# Fitting a minibinder to a SWIM-type domain protein

The target was a SWIM-type domain-containing protein from the archaeon Aeropyrum, and the binder was a helical design of 90 residues.

Target sequence: MRDACLEYLALEPDEVLGHSGRFVRLEPGGGQGVWVYLGESRDYILVEGLYCSCPSMAGSLVKGGWGCKHLRGLKAAVSSGRFRRVSVEPGEVRQVVLEVYSTGLAVTVRRRLSAG

Starting binder: NEEAEMEAALKELTDPKKIEKLKKKNPHLAEVVQAAVKRAKKDKKKKKKSKKQLKLLAILVSLMRMINAADDDDDEESEAAYATFLGVPQ

A model of the two together, with the target as the first chain:
Amino acid sequence: MRDACLEYLALEPDEVLGHSGRFVRLEPGGGQGVWVYLGESRDYILVEGLYCSCPSMAGSLVKGGWGCKHLRGLKAAVSSGRFRRVSVEPGEVRQVVLEVYSTGLAVTVRRRLSAG
Amino acid sequence: NEEAEMEAALKELTDPKKIEKLKKKNPHLAEVVQAAVKRAKKDKKKKKKSKKQLKLLAILVSLMRMINAADDDDDEESEAAYATFLGVPQ
Repeated sequence: MRDACLEYLALEPDEVLGHSGRFVRLEPGGGQGVWVYLGESRDYILVEGLYCSCPSMAGSLVKGGWGCKHLRGLKAAVSSGRFRRVSVEPGEVRQVVLEVYSTGLAVTVRRRLSAG
Repeated sequence: NEEAEMEAALKELTDPKKIEKLKKKNPHLAEVVQAAVKRAKKDKKKKKKSKKQLKLLAILVSLMRMINAADDDDDEESEAAYATFLGVPQ
């Protein structure tokens, strides 16, 4: 009881998000990997350590930062191995990116995760 | 040459026609582009260069090209921009 409370309170928000299972790597990843964050209502595109399509990204850059909670959560997910993988053809990665920008959801990714 | 790549990326990301088109198609991505450009110019003035910054600008060039071409008949341009986004070898 006591230790469980302290452990919960000791978790950093980024570490909690990184263990959520919401990060998906698109494969094959070629040079740099493209990732999808599966949100409650919106999905985001990420490139590890560099870019996230979430609303906080622009503000973070202006403030001299390098990202949002999703980028920090992704770093934690990669370090712990707590992420999923989805196989795609190269043209399908473009499709997923455009889906996210046009609809807010990574439809192709979500379908493949459901089928499996 | 990293300096030449940086200048080319900044030139493209500040092109008025391209940025105005991007604002119409995806105002959020346009906001990120403008923030990244502003920061890159500020860091250049302070003589702070980083590979991370160049990589971000390259990603944003690729995303802008991809989005601006998405509804056009020019799938070749969109595919080329996408290939750059993946970091396809050489």

The site on the target included a loop around Gln32, strand residues Val47, Leu50 and Tyr51, a helix and loop from Met57 to Trp66, and a helix bearing Arg94 and Tyr101. The binder met it mainly with helices 3, 4 and 5. Below, residues belong to the binder unless assigned to the target.

All structures and changes in binding were predicted, not measured. Each mutant was built on the current lead, initially the starting design, and compared with it.

## 1. V32Y, A36F, R39L, S78R

In helix 3, Val32 touched target Met57 and Ala58, Ala36 grazed target Leu61, and Arg39 hydrogen-bonded to the backbone of target Leu61, Gly64 and Gly65. Ser78, in helix 5, hydrogen-bonded to target Arg94.

Predicted affinity fell sharply. Both new rings found packing partners, but Leu39 could not make arginine's hydrogen bonds, and Arg78 brought positive charge beside target Arg94. Either could have outweighed the packing.

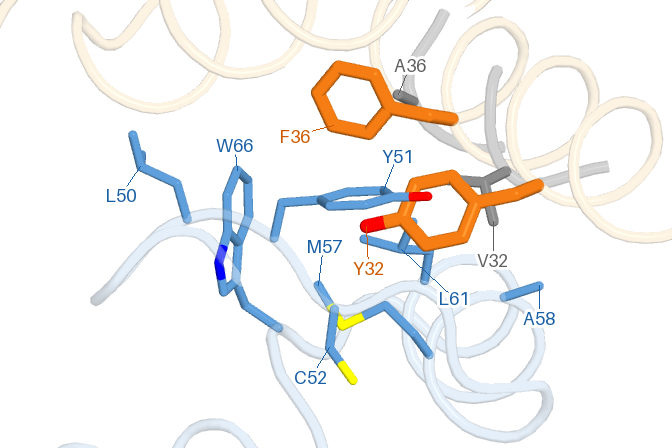
V32Y and A36F near target Tyr51, Met57, Leu61 and Trp66, with old side chains gray, new ones orange and target residues blue. Each close-up shows one of several predicted models, with close polar atoms joined by dashes; the text goes by what most predictions agree on, which may be fewer bonds.

## 2. D75E, P89L

Both edits lay in helix 5, where Asp75 hardly reached target Arg94 and Pro89 had no lasting contact.

The predicted binding call was a gain, and this mutant became the current lead. Glu75, one carbon longer, formed a salt bridge with target Arg94, while Leu89 rested on target Gly33 and Val47. Added reach plausibly helped at either position.

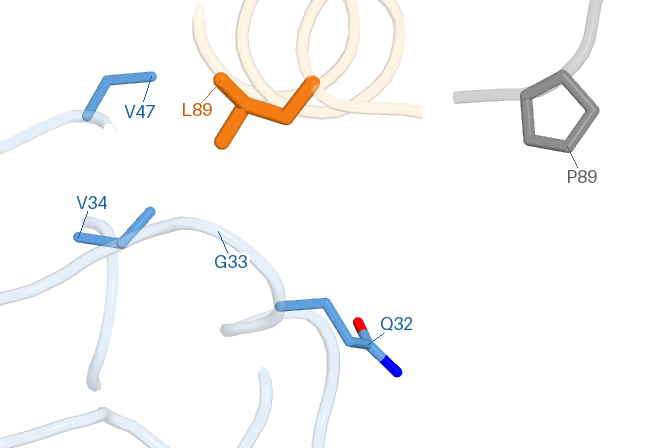
P89L beside target Gly33 and Val47, with the old binder laid onto the new pose.

## 3. V32T, A36F

Val32 lay against target Met57 and Ala58, and Ala36 skimmed target Leu61.

The computed effect was about neutral, and neither edit was kept. Thr32 and Phe36 both made only glancing contacts, suggesting that this edge tolerated some change in polarity and size.

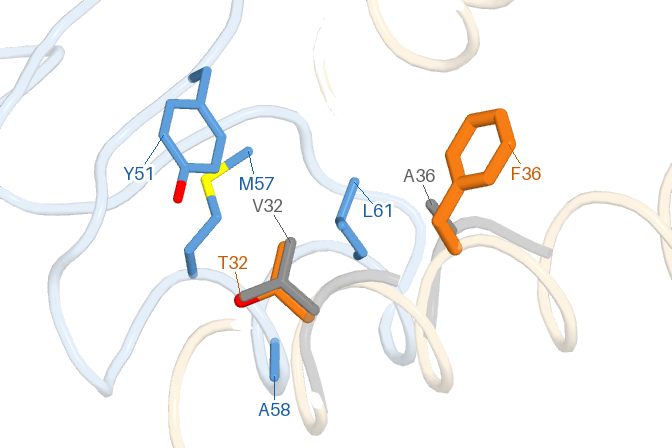
V32T and A36F near target Met57, Ala58 and Leu61.

## 4. V32T, A36M, S78A, Y82D

Val32 and Ala36 faced target Met57, Ala58 and Leu61. Ser78 hydrogen-bonded to target Arg94, and Tyr82 covered target Val93 and Arg94.

Predicted affinity went down. Thr32 loosened its contacts and Met36 reached target Leu61 and Trp66. Ala78 gave up the hydrogen bond and Asp82 lost target Val93, so helix 5 was the likelier source of the cost.

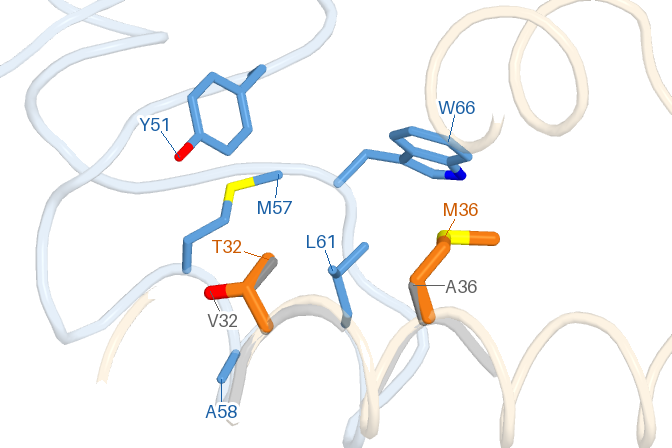
V32T and A36M near target Met57, Leu61 and Trp66.

## 5. R39Q, M66I

Arg39 bonded to the target backbone and leaned on target Trp66. Met66, in helix 4, touched target Leu98.

The modelled binding call was a loss. Ile66 kept its partner, but the shorter, uncharged Gln39 only brushed the target. Arginine's reach and multiple hydrogen-bond donors probably suited the exposed backbone better.

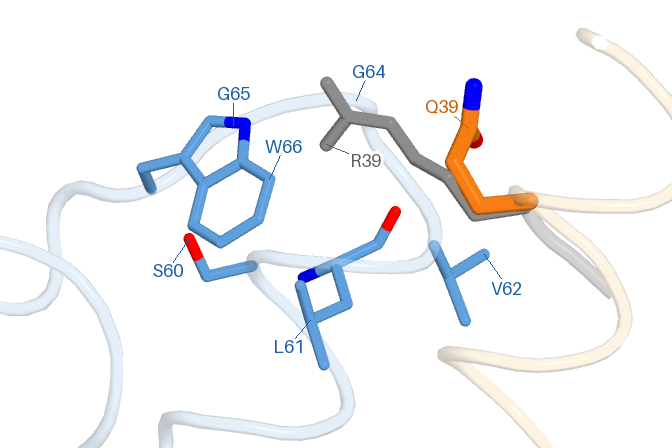
R39Q near target Leu61, Gly64, Gly65 and Trp66.

## 6. K52P, E75R

Lys52, in helix 4, hydrogen-bonded to the backbone of target Gly49 and lay on target Leu50 and Trp66. Glu75 paired with target Arg94.

The predicted effect was roughly neutral, and the current lead stayed. Both new residues largely lost contact, while Lys55 and Leu89 gained hydrogen bonds to target Gln32. Either these compensated or the lost interactions mattered little.

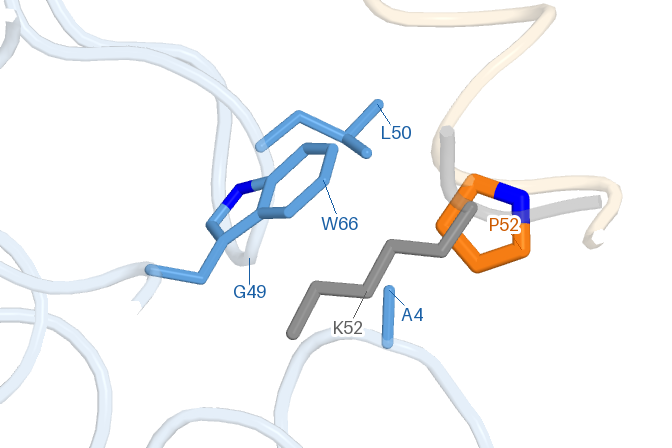
K52P near target Gly49, Leu50 and Trp66.

## 7. E31M, A35I, I59Y, M66W

Glu31 and Ala35 touched target Ala58, and Ala35 also met target Leu61. In helix 4, Ile59 sat on target Val47 and Leu50, and Met66 on target Leu98.

Predicted affinity dropped steeply. Met31 barely made contact, and Ile35, Tyr59 and Trp66 each traded partners. Val32 lost its packing too, suggesting that the added bulk had unseated a close fit.

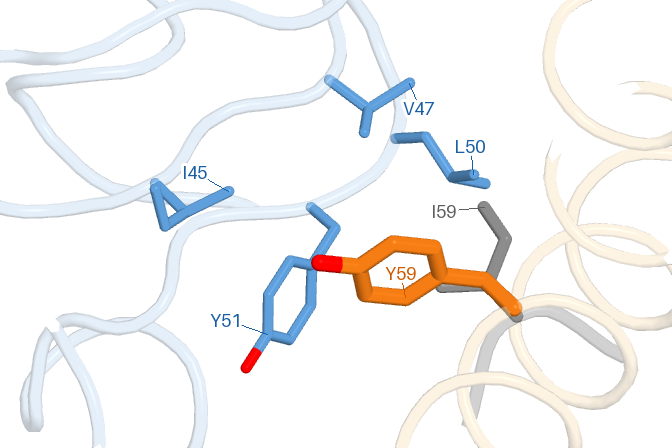
I59Y among target Val47, Leu50 and Tyr51.

## 8. A35V, L89Y

Ala35 nestled against target Ala58 and Leu61, and Leu89 against target Gly33 and Val47.

The computed binding call was a loss. Val35 shifted from target Ala58 to Val62, and Tyr89 added target Val34, while Leu86 left target Gly30. One or both larger side chains may have fitted less comfortably.

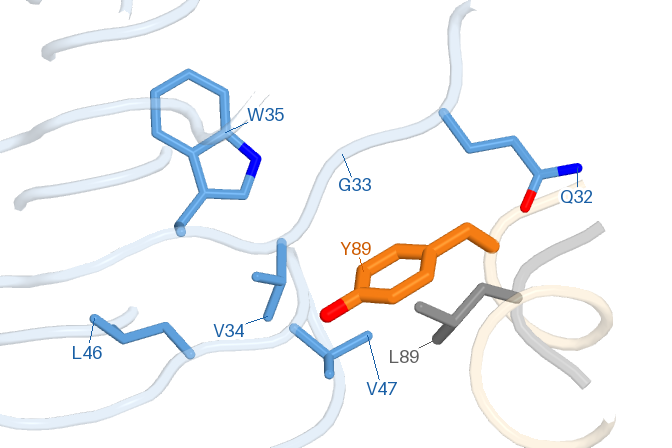
L89Y beside target Gly33, Val34 and Val47.

## 9. V32T, K49L, L63I, L86F

Val32 touched target Met57 and Ala58, and Lys49, in a loop, had no regular partner. Leu63 in helix 4 met target Tyr51, and Leu86 in helix 5 met target Gly30.

The predicted effect was favorable, and this mutant became the current lead. Ile63 spanned target Tyr51 and Tyr101, and Phe86 lay on target Gly29. Thr32 retained target Met57, Leu49 stayed clear, and Lys55 and Leu89 hydrogen-bonded to target Gln32. Better packing at 63 or 86 was plausible, though no edit was isolated.

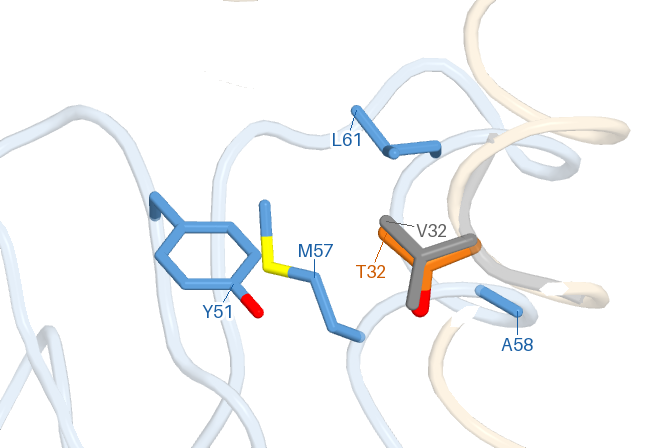
V32T beside target Met57 and Ala58.

## 10. H28N, I67L, N68L, Y82D

His28 in helix 3 rested on target Pro55, Ile67 in helix 4 on target Tyr101, and Tyr82 on target Val93 and Arg94. Asn68 had no stable contact.

Predicted affinity went down greatly. Asn28 gained a bond to the backbone of target Ser53, Leu67 added target Leu98, and Leu68 remained free. Asp82 lost target Val93, however, and Arg39 and Lys52 each lost a hydrogen bond, perhaps reflecting a wider shift.

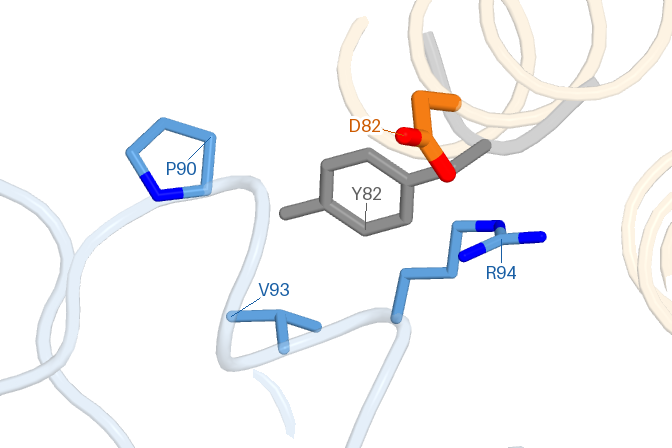
Y82D near target Pro90, Val93 and Arg94.

## 11. H28Y, Y82L

His28 touched target Pro55, while Tyr82 lay across target Val93 and Arg94.

The modelled binding call was a loss. Tyr28 kept its partner, but Leu82 exchanged target Val93 for Pro90, and the Glu75 salt bridge disappeared. Hydrophobicity alone seemed a poor substitute for tyrosine's shape.

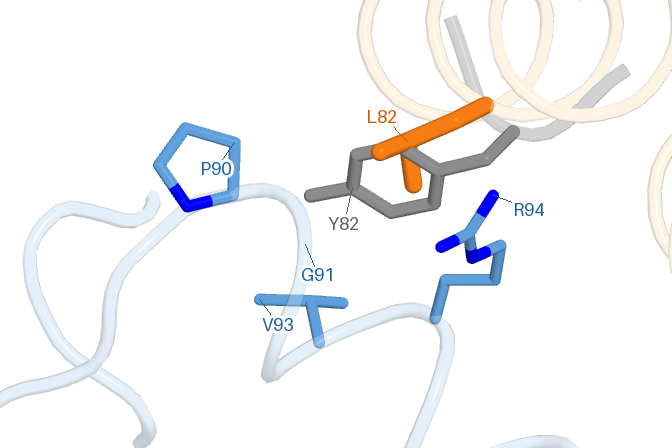
Y82L near target Pro90, Val93 and Arg94.

## 12. N26L, K55Y

Asn26, in a loop, hydrogen-bonded to the backbone of target Tyr101. Lys55, in helix 4, bonded to target Gln32 and leaned on target Leu50.

The computed effect was unfavorable. Leu26 packed against target Tyr101 and Tyr55 against target Leu50, but both hydrogen bonds vanished. Nonpolar contact apparently did not repay them.

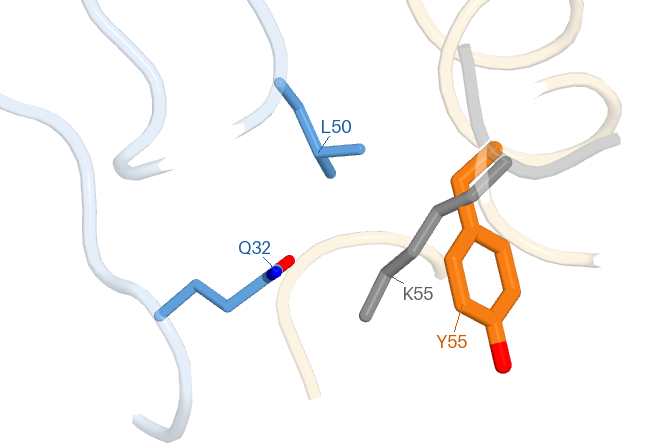
K55Y beside target Gln32 and Leu50.

## 13. T32Y, K52L, K55V, Y82W

Thr32 touched target Met57, Lys52 and Lys55 bonded to target Gly49 and Gln32 respectively, and Tyr82 covered target Val93 and Arg94.

Predicted affinity went down. Tyr32 spread widely and bonded to the backbone of target Cys52, and Trp82 added target Val97. Leu52 and Val55 packed without hydrogen bonds. Those lost bonds, or crowding that pulled Ala35 off target Leu61, may have outweighed the new contacts.

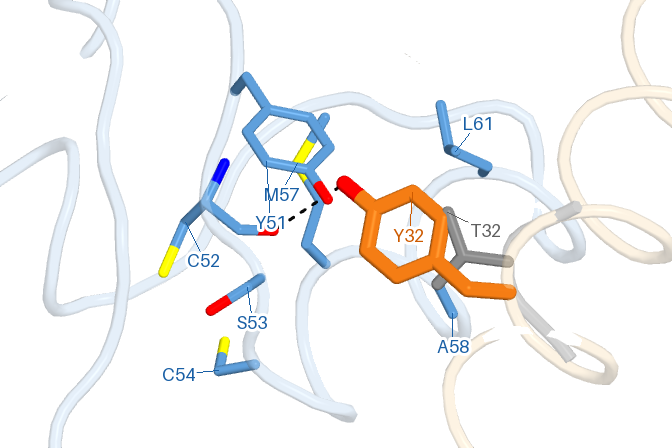
T32Y near target Tyr51, Cys52, Ser53 and Met57.

## 14. N26S, K55F, L56M, E79Y

Asn26 and Lys55 bonded to target Tyr101 and Gln32 respectively. Leu56, in helix 4, sat among target Leu50, Tyr51, Leu61 and Trp66, and Glu79, in helix 5, formed a salt bridge with target Arg94.

The predicted binding call was a heavy loss. Ser26, Phe55 and Tyr79 each forfeited a polar interaction, and Met56 missed target Leu61. These costs probably accumulated.

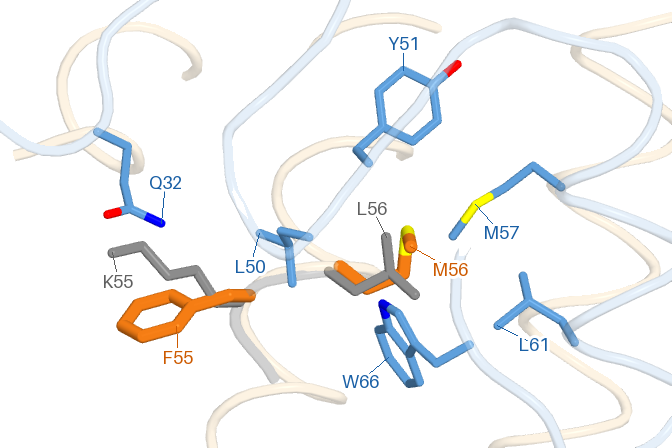
L56M and K55F near target Gln32, Leu50, Leu61 and Trp66.

## 15. L29V, L60F, E79D, L89F

Leu29 in helix 3 touched target Tyr101, and Leu60 in helix 4 touched target Tyr51. Glu79 paired with target Arg94, and Leu89 met target Gln32 and Val47.

The modelled effect was strongly unfavorable. Val29, Phe60 and Phe89 kept their packing partners, but Phe89 lost the backbone bond to target Gln32. Asp79 lost contact entirely, probably being too short for the salt bridge.

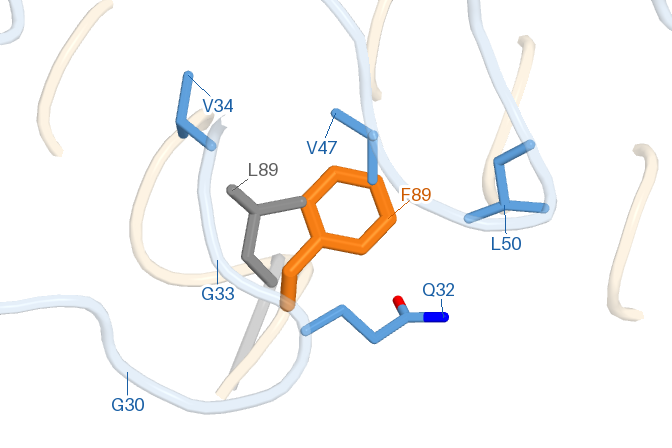
L89F near target Gln32, Val34 and Val47.

## 16. L10V, Y82D

Leu10, in helix 1, made no sustained target contact, whereas Tyr82 lay on target Val93 and Arg94.

Predicted affinity declined. Val10 also stayed off the target, and Asp82 retained only target Arg94. This pointed most directly to the missing ring, although an indirect effect of L10V remained possible.

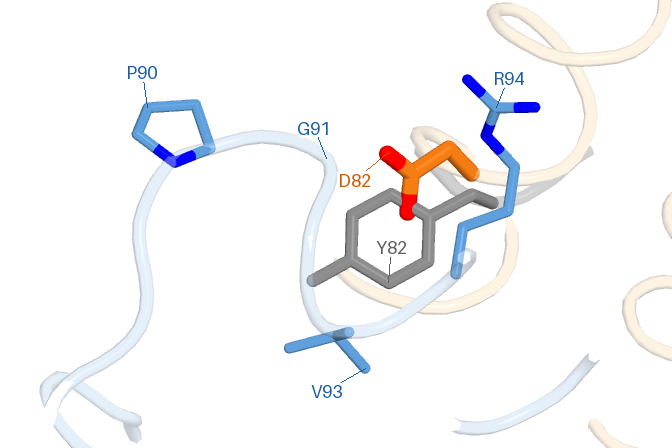
Y82D beside target Val93 and Arg94.

## 17. L29F, Y82D

Leu29 rested on target Tyr101, and Tyr82 on target Val93 and Arg94.

The computed binding call was a loss. Phe29 kept its partner, and Asp82 this time formed a salt bridge with target Arg94. Even a matched charge seemingly could not replace the ring's packing, though L29F may have contributed.

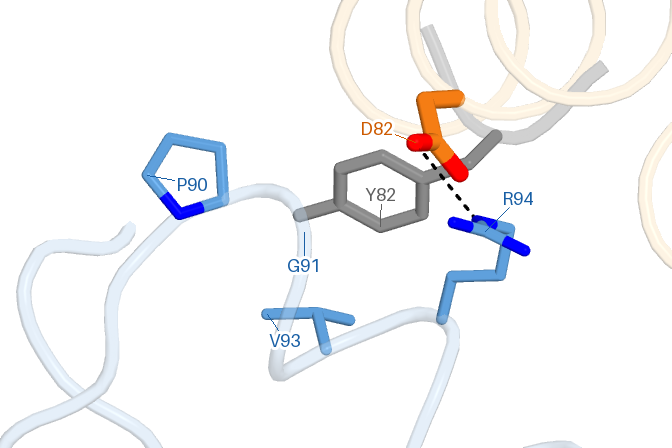
Y82D with target Pro90, Val93 and Arg94.

## 18. L29V, L56I, F85M, L89W

Leu29 touched target Tyr101, and Leu56 filled the hydrophobic patch around target Tyr51 and Leu61. In helix 5, Phe85 covered target Val34 and Val47, and Leu89 met target Gln32 and Val47.

The predicted effect was strongly unfavorable. Val29 held its contact, but Ile56 lost target Tyr51 and Leu61, and Met85 disengaged. Trp89 packed more widely but lost the backbone bond, probably a poor return for two weakened hydrophobic anchors.

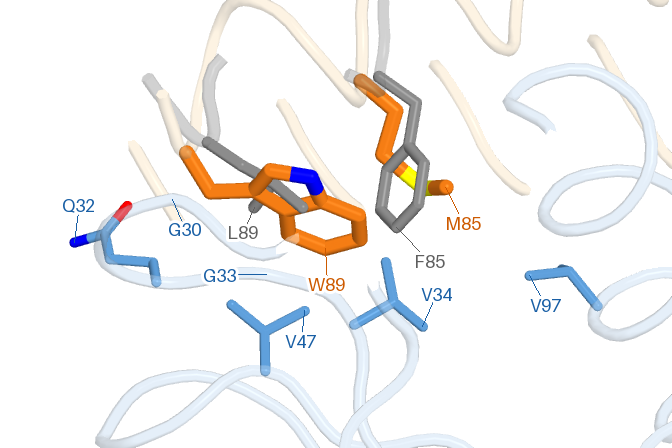
L89W and F85M near target Gln32, Val34 and Val47.

## What the target wanted

The best design was mutant 9, carrying V32T, K49L, L63I, D75E, L86F and P89L. Its predicted binding was far better than that of the starting design, with a confidently modelled interface.

Final binder: NEEAEMEAALKELTDPKKIEKLKKKNPHLAETVQAAVKRAKKDKKKKKLSKKQLKLLAILVSIMRMINAADDDDEEESEAAYATFFGVLQ

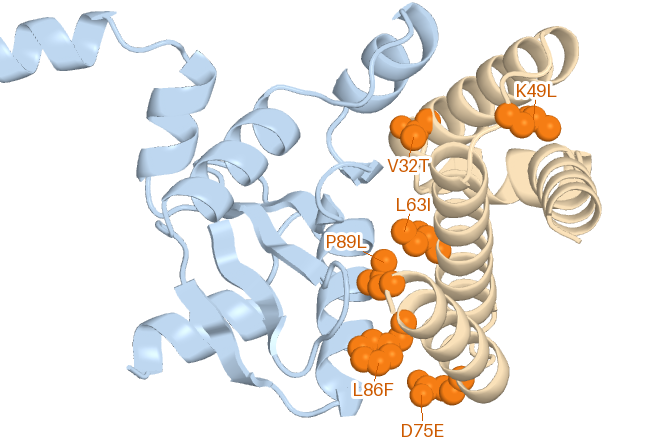
The final complex, with the target pale blue, the binder pale orange and side chains differing from the start as orange spheres.

Because edits came in groups, preferences at single positions remained inferences. The predictions favored a closely fitted hydrophobic center: Leu56, Ile59, Leu60 and Ile63 against target Val47, Leu50, Tyr51, Leu61 and Tyr101, with Met66 alongside and a small Ala35. In helix 5 they favored tyrosine at 82 over target Val93 and Arg94, phenylalanine at 85 and 86, and leucine at 89.

Around that center, they favored Arg39, Asn26 and Lys55 as hydrogen-bonding partners, and Ser78 and a long, acidic Glu79 facing target Arg94. Lys52 and Glu75 appeared more dispensable, and position 32 accepted valine or threonine.

The predictions argued against aspartate at 82, larger side chains at 35, aromatics at 89, and trading the polar contacts at 26, 39, 55 or 79 for nonpolar packing.